Client: The target is an HTH hxlR-type domain-containing protein.

Target sequence: MGEGNFERVKPLSPDMFAPGCPSNLTPFRIGDKWAGLVVQCLEEGPRRFSELRVPLRGVTSKVLTETLRALERDGMITRTAYDETPPRVEYELTSLGRTLFEPMEACRKWAAEHLPELVAAREAYPG

Starting minibinder: MSRRERLARIVEEILEDFRDIFDRMIDEIVAQVESPRLRRIVREILKQVRSIMLSAMYQAFMEEL

The two are predicted to dock like this:
């Protein structure tokens, strides 16, 4: 009965994020490279650990576990362990976690809109 | 260096500038917190939020490249 919701969630694509996105170009100064990507992976519903690994290319199991634990500690996701054979564990955004999409979209829109101006300013700067 | 590689470096530098802006805002918010223990907690939460926002900006920038 509880599995119907999970079966309706679209599978995550291995191409969901650009190749080399955070692991290749993300400097040490961005901080936790994976938390924002995990939040995006959970937008359409709950996911298992193995499902999250599909689009998160290059993440190790240790790092993904640490990322999920931090998000859970901060109240952004919940972890649910179903008593099944074999046991099933899923992660899902809380209502608080879903509030992140509004500021994320604002940041995304601003960045996409202004990149040409930002590049032009940097190229014009004398030093 | 290819044009794409040069643009990617510009994007990384822009993101570092925004990280510094977020860090200064975090410092200001944290300074208003009286408890040293709570300061550490608030800082940890805001740094995670910062990382989420920078990741969203990064993805948008790279899609425009």
């Amino acid at each position: 009965m509880g599995e119907g919701n999970f079966e309706r969630v679209k599978p995550l694509s291995p191409d969901m994020f650009a190749p080399g996105c955070p692991s290749n170009l993300t400097p040490f100064r961005i901080g936790d490279k994976w938390a924002g990507l995990v939040v995006q992976c959970l937008e359409e519903g709950p996911r298992r650990f193995s499902e999250l690994r599909v689009p998160l290319r290059g993440v190790t199991s240790k790092v993904l576990t640490e990322t999920l634990r931090a998000l859970e500690r901060d109240g952004m996701i919940t972890r649910t362990a179903y008593d099944e054979t074999p046991p099933r564990v899923e992660y899902e955004l809380t209502s608080l976690g879903r509030t992140l999409f509004e500021p994320m979209e604002a940041c995304r829109k601003w960045a996409a809109e202004h990149l040409p101006e930002l590049v032009a300013a940097r190229e014009a700067y004398p030093g | 260096m290819s044009r794409r590689e040069r643009l990617a470096r510009i994007v990384e530098e822009i993101l570092e500038d925004f990280r510094d802006i977020f860090d200064r805002m975090i410092d200001e918010i944290v300074a208003q917190v009286e408890s040293p223990r709570l300061r550490r907690i608030v800082r940890e939460i805001l740094k995670q939020v910062r990382s989420i926002m920078l990741s969203a900006m990064y993805q948008a920038f790279m899609e425009e490249l």

Consultant: Every structure and change in binding discussed here is a computational prediction, not an experimental observation.

Client: What does I45S do, in the binder's second helix?

Consultant: It brings a large predicted gain. The starting design has no dependable placement on the target, whereas this variant settles into one, with S45 hydrogen bonding to the target's D74. Isoleucine has no polar group to offer an aspartate, so a small hydroxyl side chain plausibly suits this spot better. With no reliable starting pose to compare, I can't say how much comes from that bond and how much from removing the isoleucine. The I45S variant becomes the current lead.

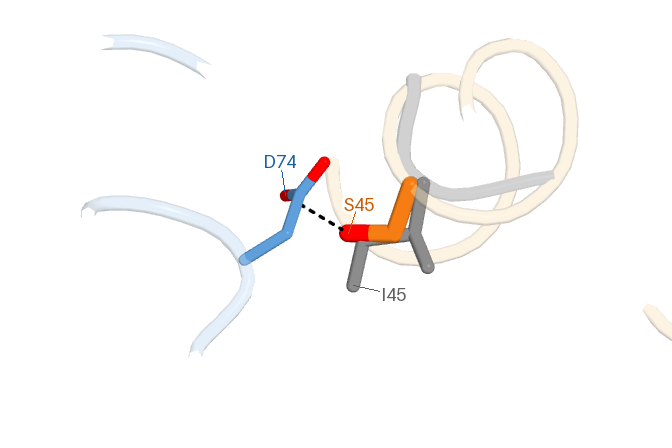
I45S beside the target's D74, with the old side chain in gray, the new one in orange and target residues in blue. The close-ups each come from a single predicted structure, whose polar contacts are dashed; the text counts only contacts that most of the models share.

Client: And E12N, in the first helix?

Consultant: Predicted binding is essentially unchanged. E12 only grazes the target's T26, P27 and F28, and N12 sits just as lightly against L25, P27 and F28. Neither engages that stretch firmly in this pose, which may be why losing the charge and some length matters so little. The current lead keeps E12.

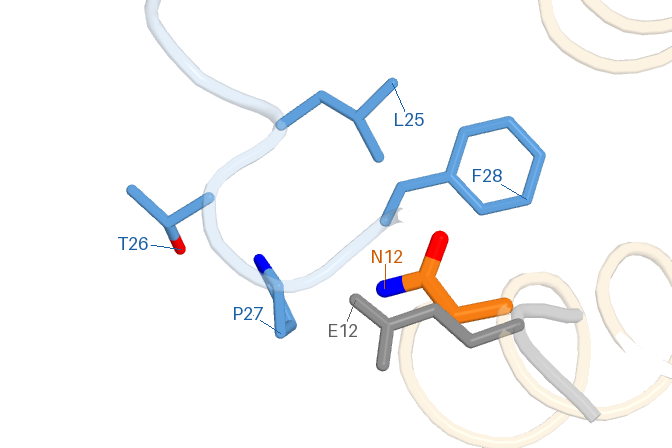
E12N with target residues L25, T26, P27 and F28.

Client: What about S55Q, in the second helix?

Consultant: The calculation neither favors nor disfavors it. S55 has only glancing contact with the target's I30, K33 and L37, while the longer glutamine rests properly against I30 and L37. There seems to be room for it, but putting a polar amide beside hydrophobic side chains may offset the closer fit. S55 stays.

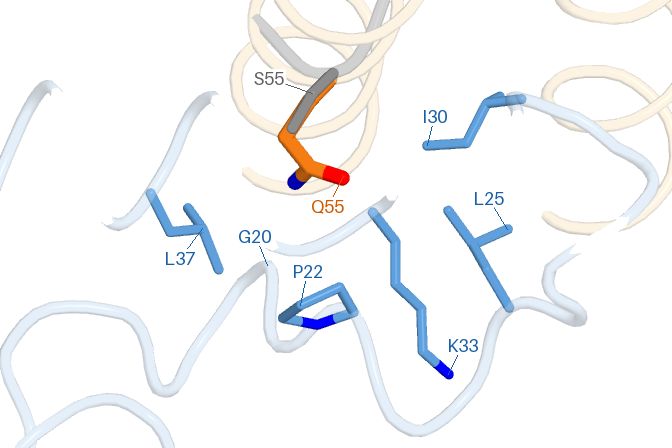
S55Q with nearby target residues, including I30, K33 and L37.

Client: How does A60W fare, further along that helix?

Consultant: It is predicted to be severely damaging. A60 lies against the target's R108 and A112, and with tryptophan there the binder no longer finds a convincing pose. The likely explanation is that the binder helix runs too close to the target helix here to admit a bulky indole ring. The edit is dropped.

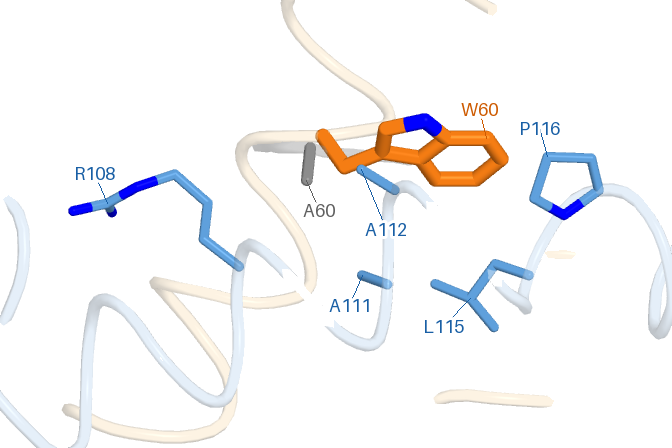
A60W with surrounding target residues, including R108, A111 and A112.

Client: And A56W, one helical turn earlier?

Consultant: This variant underperforms badly in silico. The methyl group of A56 nestles against the target's M104, but with W56 the placement of the whole binder becomes uncertain. Positions 56 and 60 share a face of the helix, and I infer that this face has little clearance. A large hydrophobic side chain is useful only where there is space to receive it. The current lead retains A56.

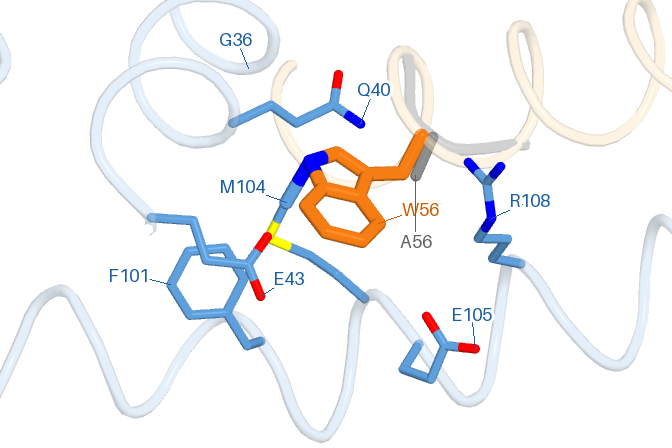
A56W with surrounding target residues, including Q40, M104 and R108.

Client: What happens with I52L, also in the second helix?

Consultant: The result is a large predicted loss. I52 fits against the target's A35, G36 and M104, and the leucine variant has no trustworthy pose. The two side chains are equal in size and similarly hydrophobic, but isoleucine branches next to the backbone and leucine one carbon further out. That suggests a site that is sensitive to shape, although no particular clash can be identified without a reliable structure. I52 is kept.

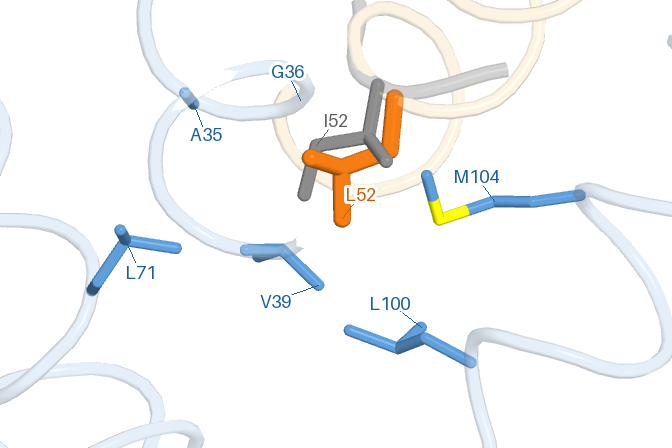
I52L with nearby target residues, including A35, G36 and M104.

Client: How about F61M, near the end of that helix?

Consultant: The calculation clearly favors it. F61 touches the target's A111, L115 and L118, and M61 keeps A111 and L115 while giving up L118. Elsewhere, the binder's I10 loses its contact with the target's R122. Those losses don't explain an improvement. One possibility is that flexible methionine adapts to this hydrophobic patch more easily than a rigid ring does. F61M joins I45S in the current lead.

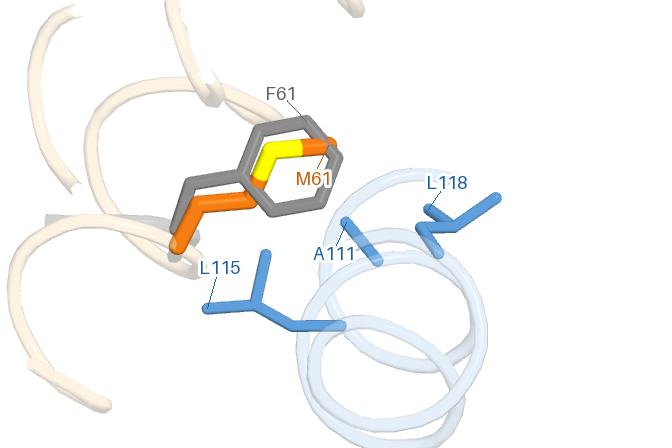
F61M with target residues A111, L115 and L118.

Client: What does A60G do, right next to it?

Consultant: Predicted binding is plainly stronger. In the current lead, A60 presses against the target's R108, whereas G60 merely skims R108, A111 and A112. The binder's A56 also loses contact with R108, but its E64 and L65 both come to rest on the target's L115.

Removing the methyl group may let the end of the helix settle closer to the target. Glycine usually costs some helix stability, so the fit presumably compensates. Limited space would also account for the tryptophan result at this position. A60G is carried forward with I45S and F61M.

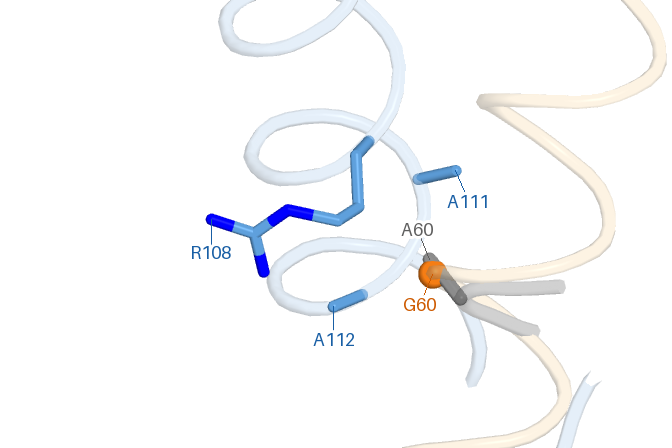
A60G with target residues R108, A111 and A112.

Client: And S51N, in the middle of the second helix?

Consultant: It is predicted to be tolerated, with no real gain. S51 hydrogen bonds to the backbone of the target's I30 and D32 and also lies against D32. N51 gives those up for contact with G31. Serine is well suited to bonding with an exposed backbone, yet the level outcome suggests that these bonds are dispensable or that the new contact makes up for them. S51 remains.

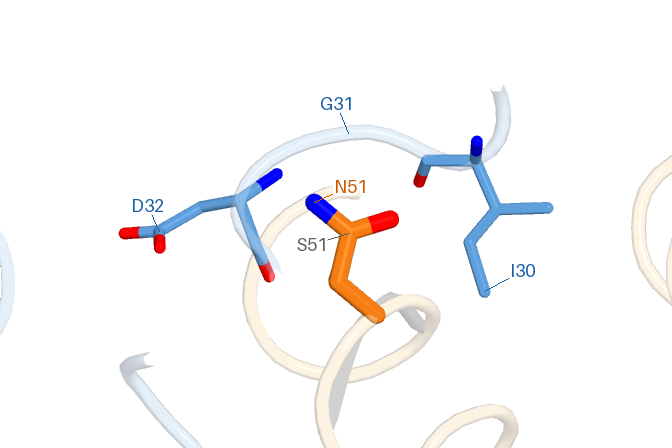
S51N with target residues I30, G31 and D32.

Client: What about Q48L, a turn before that?

Consultant: It performs on a par with the current lead in silico. Q48 is loosely surrounded by the target's D32, A35, T67, A70, L71 and D74, while leucine makes firmer contact with A35, A70 and L71. The site mixes hydrophobic and polar groups, so leucine may gain on the former what it loses beside the latter. The edit is not adopted.

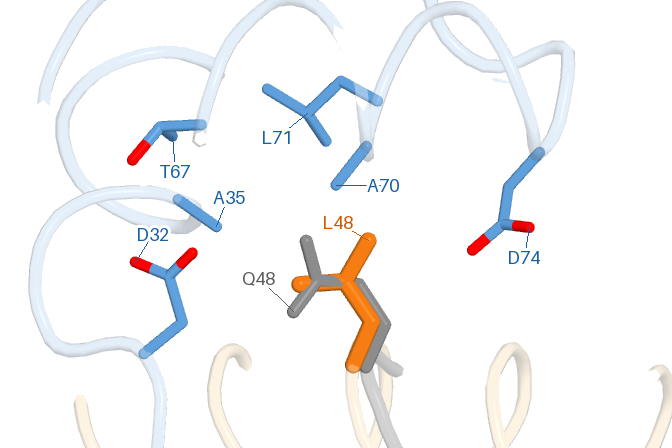
Q48L with target residues D32, A35, T67, A70, L71 and D74.

Client: How does E44A come out, early in that helix?

Consultant: There is no appreciable predicted gain or loss. E44 only brushes the target's R73, and alanine has no consistent contact with the target. Opposite charges near each other can look valuable, but this pair forms no steady salt bridge, so there was probably little to lose. E44 is retained.

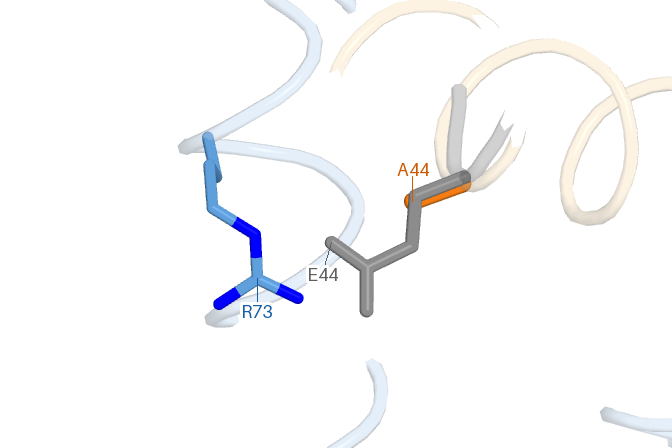
E44A with the target's R73.

Client: Back in the first helix, what does E16D do?

Consultant: Predicted binding stays about the same. E16 forms a salt bridge with the target's R29, and D16 preserves it while also lying against that arginine. Either acidic side chain can apparently reach its partner. Since both carry the charge, this variant doesn't tell us how much the bridge itself is worth. The current lead keeps E16.

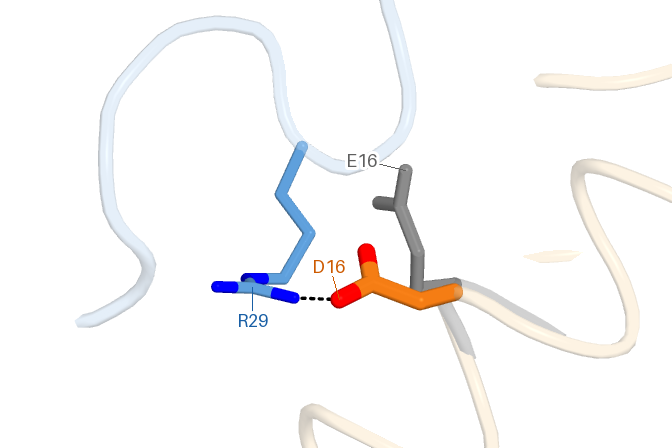
E16D with the target's R29.

Client: And E13Q, in the same helix?

Consultant: The calculation is indifferent to it. Both E13 and Q13 make only faint contact with the target's R122. Glutamine keeps roughly the shape of glutamate without its charge, so that charge seems to contribute little here. E13 stays.

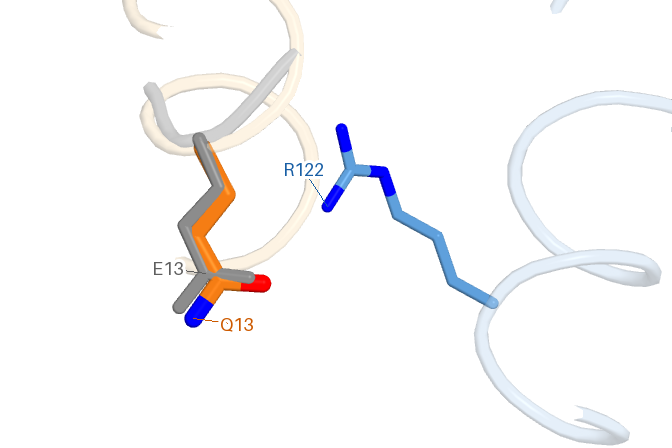
E13Q with the target's R122.

Client: What about F18L, also in the first helix?

Consultant: The edit is predicted to be tolerated, though not advantageous. F18 rests against the target's W110, and the smaller leucine makes no lasting contact with the target. The binder's M57 loses its contact with W110 too. Aromatic rings often pair well, so the lack of a penalty is not obvious from the contacts, and it suggests W110 is not an essential anchor. F18 is kept.

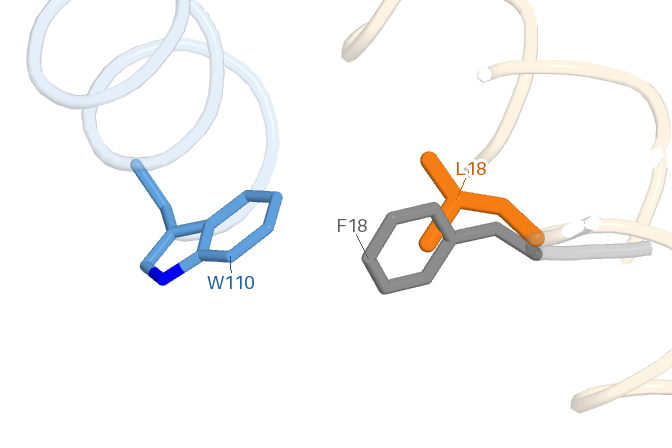
F18L with the target's W110.

Client: How does E44Q compare with the current lead?

Consultant: The two are about level in silico. Q44 grazes the target's R73 just as E44 does. Together with the alanine variant, this implies that neither charge nor side chain length matters much at binder position 44. The current lead is unchanged.

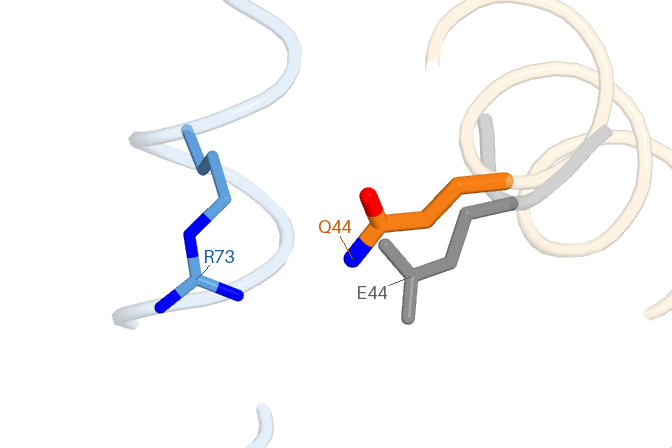
E44Q with the target's R73.

Client: And E63Q, near the binder's C-terminus?

Consultant: Predicted binding is neither noticeably stronger nor weaker. E63 lies along the target's R108 and forms a salt bridge with it, while Q63 makes a hydrogen bond to the same residue. An amide oxygen can still accept a bond from arginine, which may be enough to stand in for the charged pair. E63 remains.

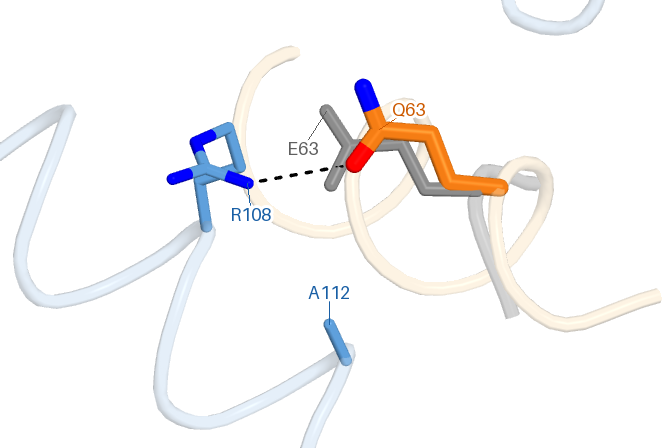
E63Q with target residues R108 and A112.

Client: Which design is best overall?

Consultant: The one combining I45S, A60G and F61M. It far outperforms the starting design in silico, and its interface is modelled with confidence.

Final sequence: MSRRERLARIVEEILEDFRDIFDRMIDEIVAQVESPRLRRIVRESLKQVRSIMLSAMYQGMMEEL

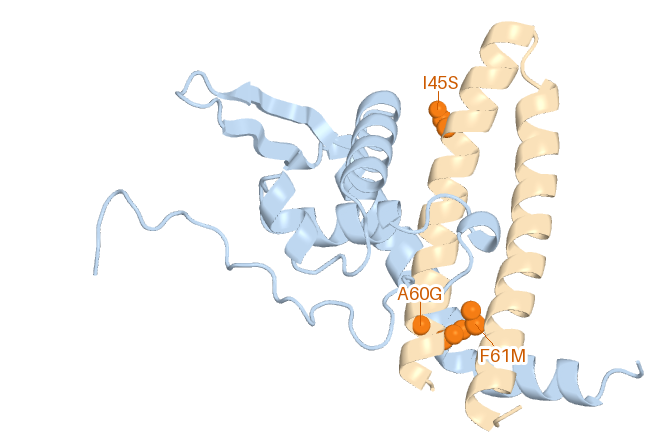
The whole final complex, with the target in pale blue, the binder in pale orange and side chains that differ from the start as orange spheres.

Client: So what does this target want from a binder?

Consultant: The predictions favor a closely fitting second helix. On the binder, that means a small polar serine at 45 facing the target's D74, and isoleucine at 52 against the target's A35, G36 and M104. They favor little bulk at 56 and 60, with alanine against the target's M104 and glycine opposite its R108. At 61, methionine is preferred to phenylalanine beside the target's A111 and L115.

Other contacts complete the modelled interface, though no edit tests these positions directly. The binder's M53 and M57 lie along the target helix around C107, its L15 and L54 meet the target's I30, and its L7, I10 and I14 cover the target's L118 and V119. The binder's D17 forms a salt bridge with the target's R122.

Binder positions 12, 13, 16, 18, 44, 48, 51, 55 and 63 accept the substitutions tried without a predicted benefit, although E12 was tested before it gained the salt bridge to the target's R29 seen in the final model. The predictions argue against isoleucine at 45, leucine at 52, and tryptophan at 56 or 60. On this surface, they appear to reward side chain shape and clearance more than added contacts.